Client: Let's open on the surface the binder covers. The target is a DUF4873 domain-containing protein from Streptomycetaceae, and the binder is a 64-residue minibinder made of three helices. What does that patch of the target look like? These are the chains I have.

Target sequence: MGTSSYEGPAMVLAGGLEIRVHAELTAETPRHGQTGWRGTLQAEEAGEDFESMHESHSGRLRLYDGREGAFTVTRAVQGFGRTTLRITGSGSIPF

Starting binder sequence: QREIIRRILRALADSLARAPGDAADIFFDLMDIAAQLGDEDLFRYILRQMRRYLRRRRRRRRRQ

Backbone model:
Amino acid sequence: MGTSSYEGPAMVLAGGLEIRVHAELTAETPRHGQTGWRGTLQAEEAGEDFESMHESHSGRLRLYDGREGAFTVTRAVQGFGRTTLRITGSGSIPF
Amino acid sequence: QREIIRRILRALADSLARAPGDAADIFFDLMDIAAQLGDEDLFRYILRQMRRYLRRRRRRRRRQ
């Protein structure tokens, strides 16, 4: 069933790195044939590798069941050893 | 005062969590301020409110 949302564990894939995150994603379909998705990612064990992904502005997100989607980063906030990203999907919706 | 600022930020986060519009960028601004204040509890509180907001927004779209 197309729920148009996903909340749960995921893996960010960027430059050969794999970073565990909590993802909260929503799909939007404002026009036929043009589907988009957005969300937030929070790194649970983030370090400098997650910050490097932010600087590259893009990555792929692998969901719990192995499906993947490409994304770009539109906002980032760092504090207290945590990094939170706002992302926009740049291709197919993986959920 | 820091305490007044903290209360204002908490109240804003609570209000935004119930807002019908697109508020995610504002939550990021509030978290950035909490980080500048060095207040980890406030930062985490705002993050929780943003996550609640995102879940509420998804549920509303599903139901409509």
């Amino acid at each position: 069933m197309g729920t148009s949302s996903y909340e749960g564990p995921a893996m960010v894939l960027a430059g050969g790195l794999e970073i565990r995150v909590h993802a909260e994603l929503t799909a939007e379909t404002p026009r036929h044939g043009q589907t988009g998705w957005r969300g937030t990612l929070q790194a649970e064990e983030a370090g400098e590798d997650f910050e490097s992904m932010h600087e590259s502005h893009s990555g792929r997100l692998r969901l719990y069941d192995g499906r993947e989607g490409a994304f770009t980063v539109t906002r980032a906030v760092q504090g207290f050893g945590r990094t939170t990203l706002r992302i926009t999907g740049s291709g197919s919706i993986p959920f | 005062q820091r305490e007044i600022i903290r209360r204002i930020l908490r109240a804003l986060a609570d209000s935004l969590a119930r807002a019908p519009g697109d508020a995610a960028d504002i939550f990021f601004d509030l978290m950035d301020i909490a980080a500048q204040l060095g207040d980890e509890d406030l930062f985490r509180y705002i993050l929780r409110q943003m996550r609640r907001y995102l879940r509420r927004r998804r549920r509303r779209r599903r139901r409509q």

Consultant: It is mostly the exposed face of neighbouring strands, with a loop at the edge. Arginines R38, R75, R82 and R86 give it positive charge, while E7, E24 and E28 supply negative charge. Between them lie greasy residues such as V77 and L85, small polar ones such as T40 and T84, and F80 on the loop. All structures and all effects on binding discussed here come from a structure prediction model; none has been measured in a laboratory. For the starting binder, the model finds no reliable way of docking.

Client: Trial 1 is L54I/R61Q, both on helix 3. One reshapes a greasy side chain, and the other swaps a positive charge for a neutral polar group. What happens?

Consultant: The pair is predicted to be tolerated, with no real change, so the starting design stays the reference. Neither version docks reliably in the model, so there are no contacts to explain the result. L54I keeps a greasy side chain of the same size, while R61Q gives up a charge.

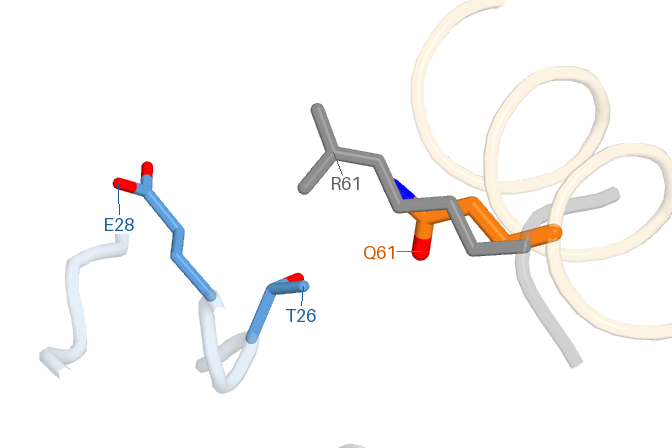
Close-up of R61Q on the binder, with the old side chain in gray, the new one in orange and target residues T26 and E28 in blue. In every panel, a dashed line is a polar contact in that particular model; some don't hold up in repeat predictions, and the text doesn't count them.

Client: Trial 2 is F28E/D39W. F28 is on helix 2 and D39 in the loop after it, so an aromatic ring becomes an acid and an acid becomes a large aromatic.

Consultant: The modelled interaction gets weaker, and the reference is unchanged. Again there is no dependable pose before or after, so the contacts cannot say which mutation matters. All that is certain is that the two swap character: position 28 loses its greasy ring, and position 39 gains one.

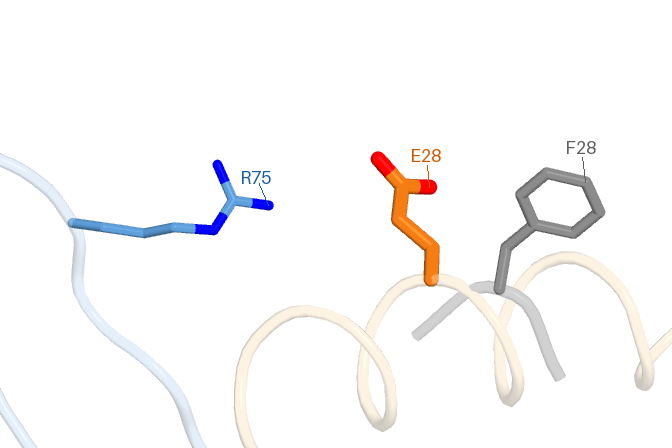
Close-up of F28E, with the old binder laid onto the new pose and target residue R75 drawn.

Client: Trial 3 is A24V/A35V/R62A. The first two enlarge small residues on helix 2, and the third removes a positive charge from helix 3.

Consultant: This triple mutation is predicted to bind better, and it becomes the new reference. The model now settles on a pose. V24 rests against the target's R86, V35 sits against G79 and F80, and A62 has no lasting contact. A likely reason is that valine offers more greasy surface than alanine. The three came together, though, so none can be credited alone.

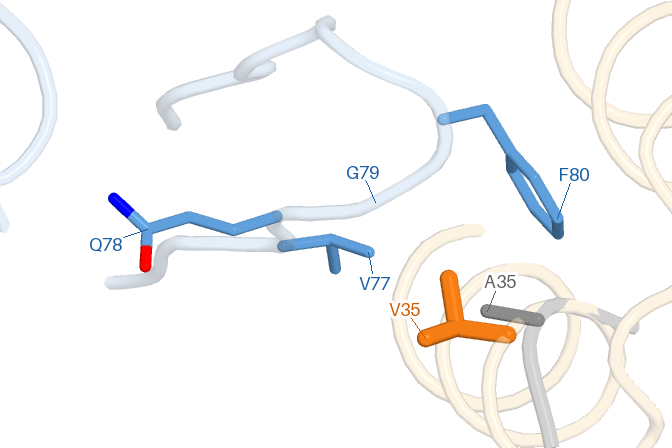
Close-up of A35V, with target residues V77, Q78, G79 and F80 drawn.

Client: Trial 4 is V24I/F43H. V24 gets slightly bigger, and F43 on helix 3 becomes a more polar ring.

Consultant: It is predicted to be severely damaging, so the reference keeps V24 and F43. In the reference, V24 lies against R86, and F43 lies against F80 and R82. With both mutations the dependable pose disappears. Histidine is more polar than phenylalanine and may suit the greasy ring of F80 less well, but V24I is not separated from it.

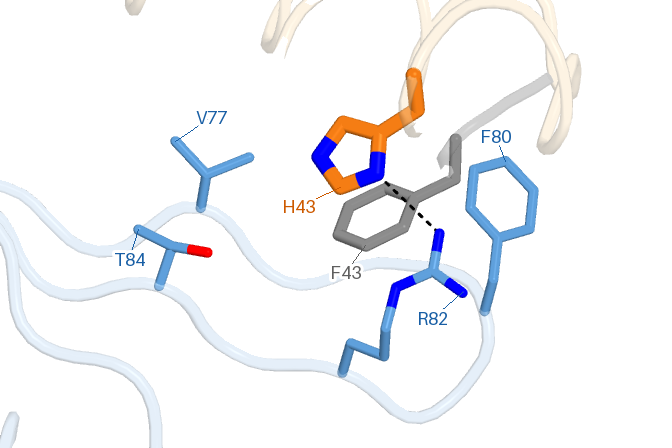
Close-up of F43H, with target residues V77, F80, R82 and T84 drawn.

Client: Trial 5 is D25P/L54M. An acid on helix 2 becomes proline, and a leucine on helix 3 becomes a longer, flexible greasy residue.

Consultant: There is no meaningful change in predicted binding, and the reference stays. D25 makes a backbone hydrogen bond to R75 and salt bridges with R75 and R86; P25 only touches R86. D22 also loses its salt bridge with R86. On the other side, M54 keeps L54's contact with E24 and adds T40, and binder R61 no longer crowds the like-charged R38. These gains may offset the lost charge pairing, though the contacts do not prove it.

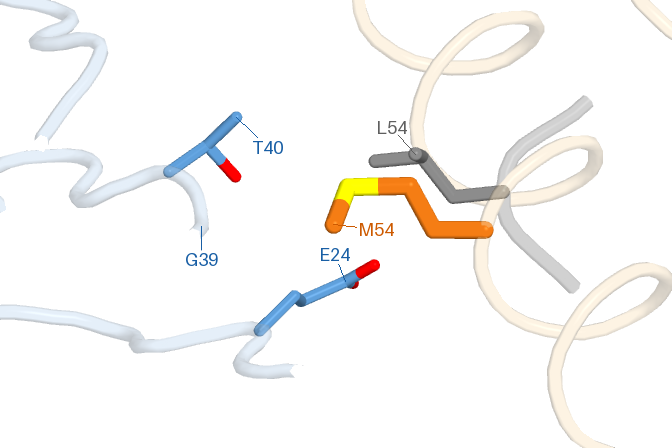
Close-up of L54M, with target residues E24, G39 and T40 drawn.

Client: Trial 6 is F28Y/A34G, both on helix 2. Tyrosine keeps the ring but adds a hydroxyl, and glycine removes a small side chain.

Consultant: The modelled interaction gets weaker, so the mutations are not kept. F28 is in the thick of the interface, against T40, R75, V77, T84, L85 and R86, whereas A34 only grazes F80. Both sets of contacts go when the model loses its reliable pose. The added polar group at 28 may be unwelcome in such a close-set site, but A34G could contribute too.

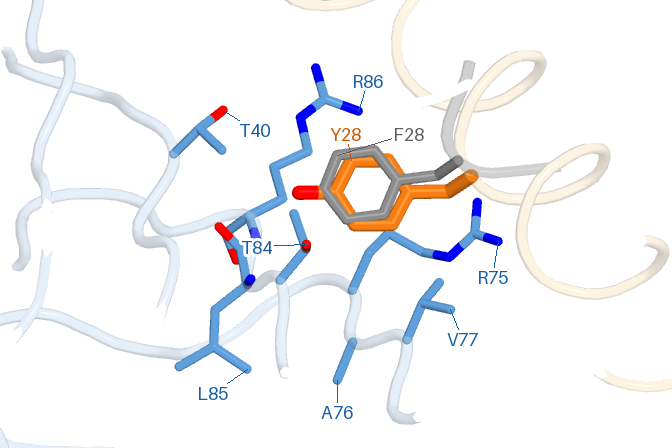
Close-up of F28Y, with target residues T40, R75, A76, V77, T84, L85 and R86 drawn.

Client: Trial 7 is a single mutation, L54Q. It puts a polar side chain where helix 3 has a greasy one.

Consultant: It is predicted to be advantageous, and Q54 joins the reference. L54 lies against E24; Q54 keeps that contact and adds a hydrogen bond to T40. Nearby, R61 now forms a salt bridge with E28 instead of sitting close to R38. Since this mutation stands alone, the gain belongs to it, probably because glutamine suits polar neighbours better than leucine does.

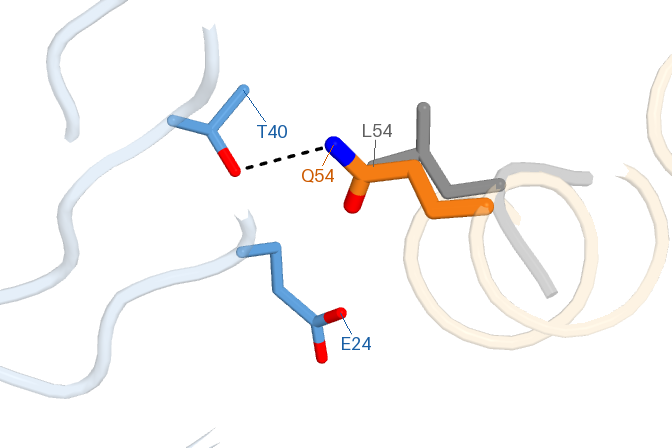
Close-up of L54Q, with target residues E24 and T40 drawn.

Client: Trial 8 is M31L/I46V, two exchanges of one greasy residue for another, on helices 2 and 3.

Consultant: Predicted binding holds level, and the reference keeps M31 and I46. M31 touches V77; L31 does the same and also reaches T84. Position 46 has no lasting target contact in either form. Greasy character is preserved at both places, which may be why so little changes.

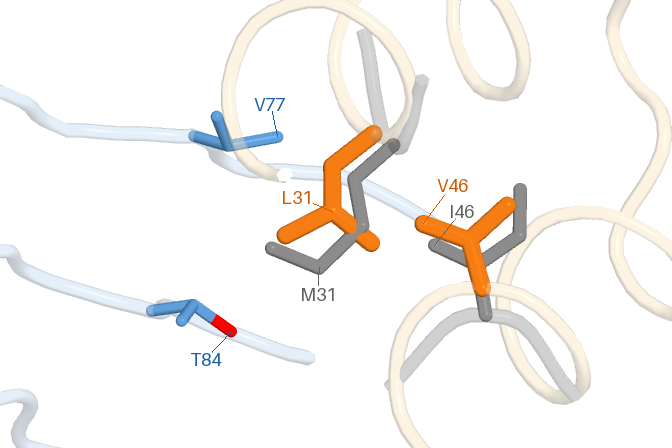
Close-up of M31L, from the trial that also carries I46V, with target residues V77 and T84 drawn.

Client: Trial 9 is F28N/Q54H. Position 28 becomes small and polar, and position 54 takes on a ring.

Consultant: The pair is predicted to bind far worse, so F28 and Q54 remain. The reference has F28's broad set of contacts, plus Q54 touching E24 and hydrogen bonding to T40. The mutant has no dependable pose, so all of that is lost. Asparagine cannot replace the greasy surface of phenylalanine, which is a plausible cause, but Q54H may share the blame.

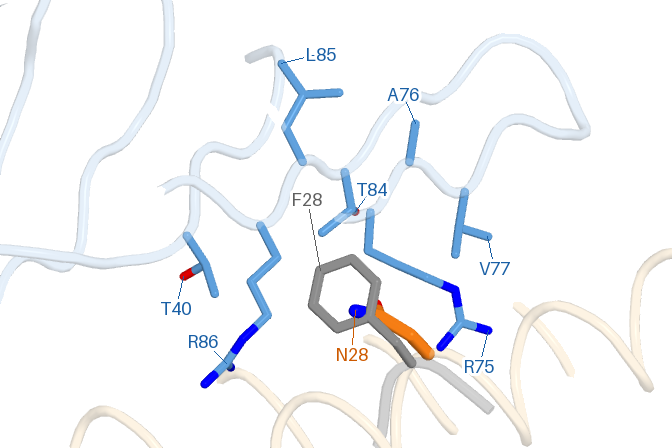
Close-up of F28N, with target residues T40, R75, A76, V77, T84, L85 and R86 drawn.

Client: Trial 10 is F28T/F43Y. One ring is cut down to a small polar side chain, and the other gains a hydroxyl.

Consultant: The modelled interaction gets much weaker, and the reference is unchanged. This time there are contacts to compare. T28 only brushes R75 and V77, where F28 reaches six residues. Y43 keeps F80 and even adds a hydrogen bond to T84. D25 loses both its links to R75, and M31 loses V77, while D32 gains V77 and V35 gains Q78. The shrunken side chain at 28 looks the likelier cause, though the trial does not isolate it.

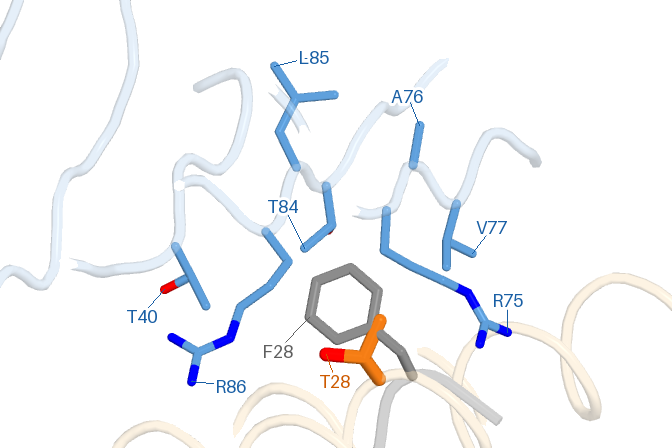
Close-up of F28T, with target residues T40, R75, A76, V77, T84, L85 and R86 drawn.

Client: Trial 11 is D32N alone. It keeps the size of this helix 2 residue but removes its negative charge.

Consultant: It is predicted to be tolerated, with no clear gain or loss, so D32 stays in the reference. D32 has a salt bridge with R75; N32 has only a faint contact with V77. L47 also lets go of Q42, and R61 loses its salt bridge with E28. One possible reason for the small effect is that D25, also acidic, still pairs with R75.

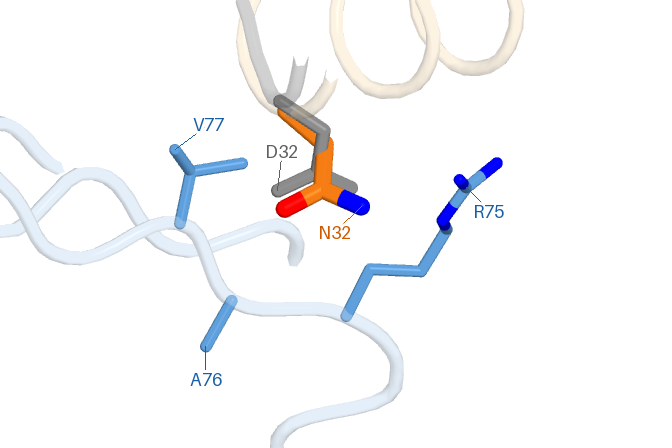
Close-up of D32N, with target residues R75, A76 and V77 drawn.

Client: Trial 12 is L47D/Y53H, both on helix 3. A greasy residue becomes an acid, and a tyrosine becomes a histidine.

Consultant: The design is predicted to bind better, and both mutations enter the reference. L47 touches Q42, while D47 forms a salt bridge with R82, a sensible match of opposite charges. Position 53 has no lasting contact before or after. Around them, F28 gains A76 and F43 gains V77, but D25 loses its salt bridge with R75, V35 loses G79, M50 loses T40, and D22 comes near the like-charged E28. The new charge pair may help, but Y53H is not ruled out as a contributor.

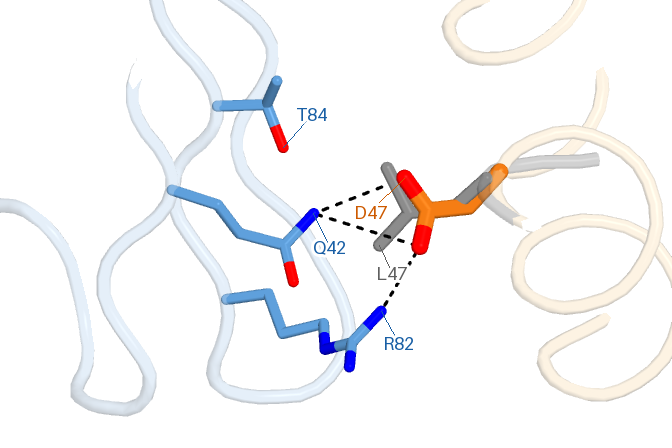
Close-up of L47D, with target residues Q42, R82 and T84 drawn.

Client: Trial 13 is F28V/R58Y. Position 28 stays greasy but shrinks, and a positive charge on helix 3 becomes an aromatic ring.

Consultant: The modelled interaction gets weaker, and neither mutation is kept. V28 holds on to R75 and V77 but loses T40, A76, T84, L85 and R86. R58 touches S5 and E7 and has a salt bridge with E24; Y58 keeps only S5. D25 regains a salt bridge with R75 but loses its backbone hydrogen bond there, and D32 loses its salt bridge with R75. Lost greasy surface and lost charge pairing are both reasonable explanations, and the trial cannot divide them.

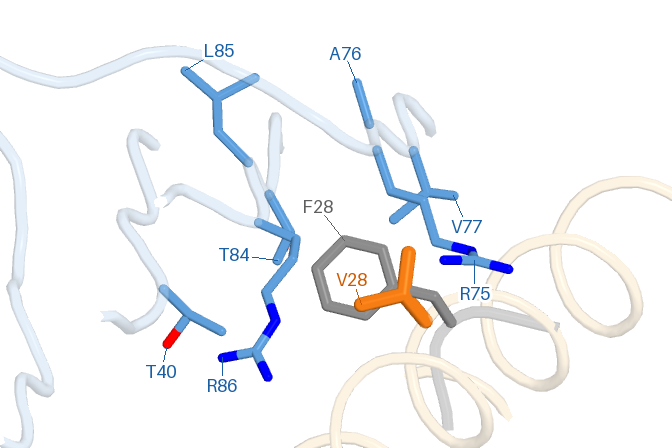
Close-up of F28V, with target residues T40, R75, A76, V77, T84, L85 and R86 drawn.

Client: Trial 14 is F28W/E40I/R44E. Position 28 gets a larger aromatic, and two charged residues near the start of helix 3 change character.

Consultant: It is predicted to be severely damaging, so the reference stands. F28 fills its usual site there, E40 lies against F80, and R44 sits near R82, a like charge. R44E might be expected to ease that repulsion, yet the triple mutant has no trustworthy pose. Tryptophan may be too bulky for the space phenylalanine occupies, but with three changes at once that is only a possibility.

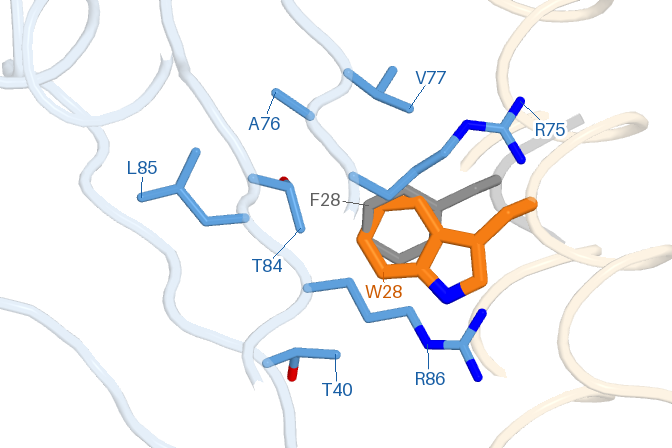
Close-up of F28W, with target residues T40, R75, A76, V77, T84, L85 and R86 drawn.

Client: Trial 15 is Q36G/R63A. It trims side chains near the end of helix 2 and at the far end of helix 3.

Consultant: Predicted binding is essentially unchanged, and the reference keeps Q36 and R63. Neither position has a lasting contact with the target in either form, which probably explains the small effect.

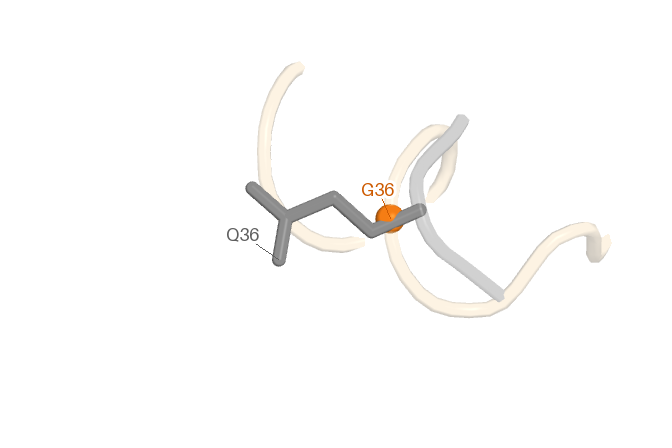
Close-up of Q36G, with no target residue close enough to be drawn.

Client: Trial 16 is A23V/M31L. The loop before helix 2 gains a larger greasy residue, and M31L returns with a different partner.

Consultant: This pair is predicted to be advantageous and becomes the new reference. The contacts do not explain why. Position 23 touches nothing lasting on the target, L31 meets V77 just as M31 does, and F28 even loses A76. M31L brought no clear change alongside I46V, so the credit here remains open.

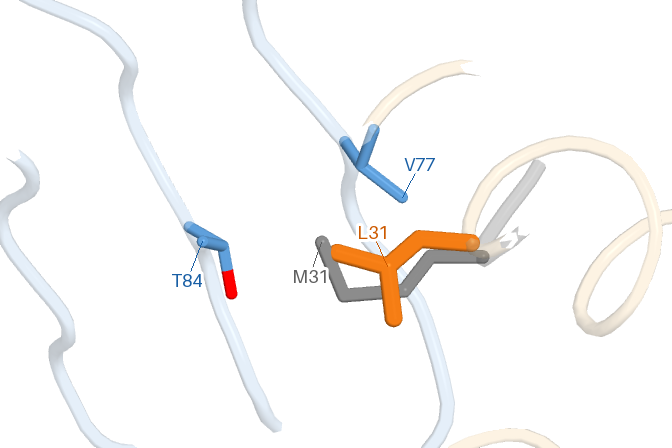
Close-up of M31L, from the trial that also carries A23V, with target residues V77 and T84 drawn.

Client: Trial 17 is E3R/D32N. Helix 1 swaps a negative charge for a positive one, and D32N is tested again in the newer background.

Consultant: The two are predicted to be tolerated, leaving binding about level and the reference as it is. Position 3 has no lasting target contact. D32's salt bridge with R75 gives way to N32 touching V77, and R51 no longer sits near the like-charged R82. Another acid, D29, still pairs with R75, which may soften the loss.

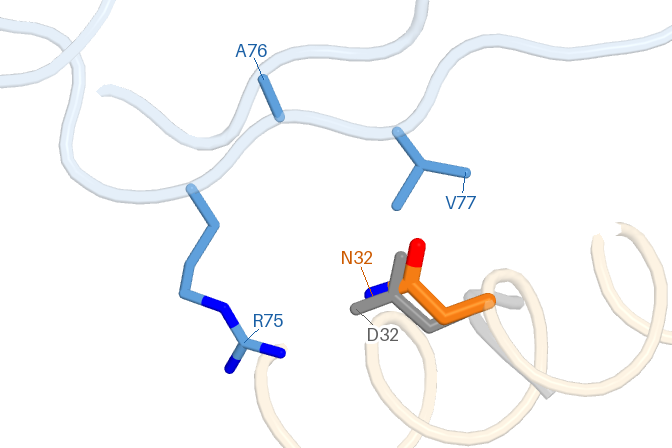
Close-up of D32N in the newer background, with target residues R75, A76 and V77 drawn.

Client: Trial 18 is E3R/L9A/A19V: two changes on helix 1 and one in the loop that follows.

Consultant: No real change is predicted, and the reference is retained. None of the three positions has a lasting contact with the target before or after, so a small effect on the interface is unsurprising.

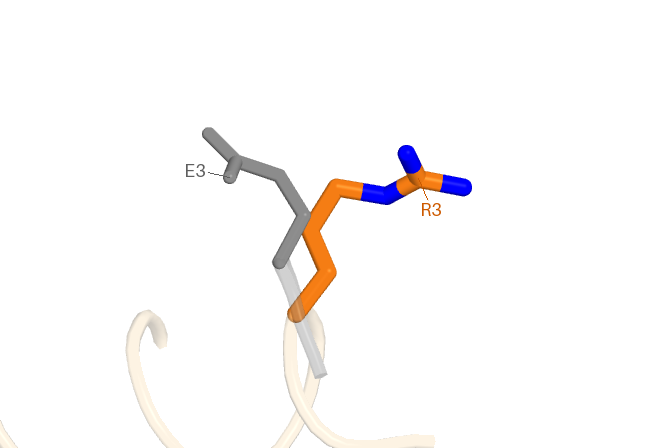
Close-up of E3R, with no target residue close enough to be drawn.

Client: So which design ends up ahead?

Consultant: The reference set in trial 16, which is predicted to bind far better than the starting design and has a confident modelled pose. It carries A23V, A24V, M31L, A35V, L47D, Y53H, L54Q and R62A.

Final binder sequence: QREIIRRILRALADSLARAPGDVVDIFFDLLDIAVQLGDEDLFRYIDRQMRRHQRRRRRRRARQ

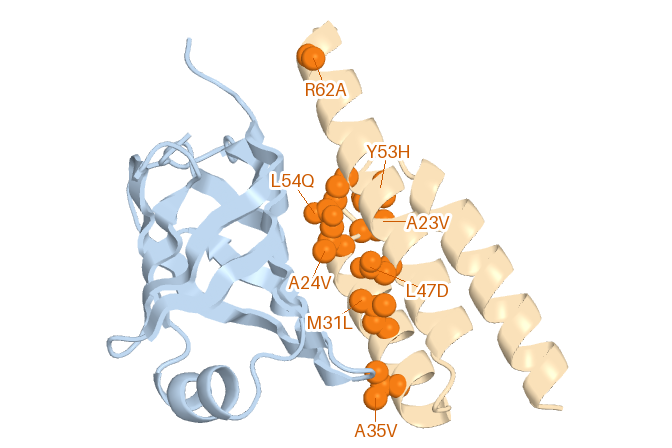
The whole final complex, with the target in pale blue, the binder in pale orange and the side chains that differ from the start shown as orange spheres.

Client: What does this target want from a binder?

Consultant: The predictions favor a phenylalanine at position 28, set among T40, R75, V77, T84, L85 and R86. Glutamate, tyrosine, asparagine, threonine, valine and tryptophan all accompany weaker predicted binding there, though always with other mutations. F43, against F80, also looks worth keeping: histidine and tyrosine both appear in much weaker designs, again never alone. Position 31 suits a greasy residue facing V77, and either methionine or leucine serves.

Around that core, the predictions favor charges opposite to the target's. D22, D25, D29 and D32 face its arginines, while R57 and R58 pair with E28 and E24. No single acid need be essential, since D32N is tolerated, once on its own. L47D arrives with a salt bridge to R82, but that contact is absent from the final modelled interface, so its value is less certain.

The clearest single lesson is at position 54, where glutamine, which can hydrogen bond to T40, is predicted to beat leucine. What to avoid is shrinking the side chain at 28 or adding polarity to it, and disturbing F43. Changes at positions that never touch the target, such as 3, 9, 19, 36 and 63, are predicted to matter little.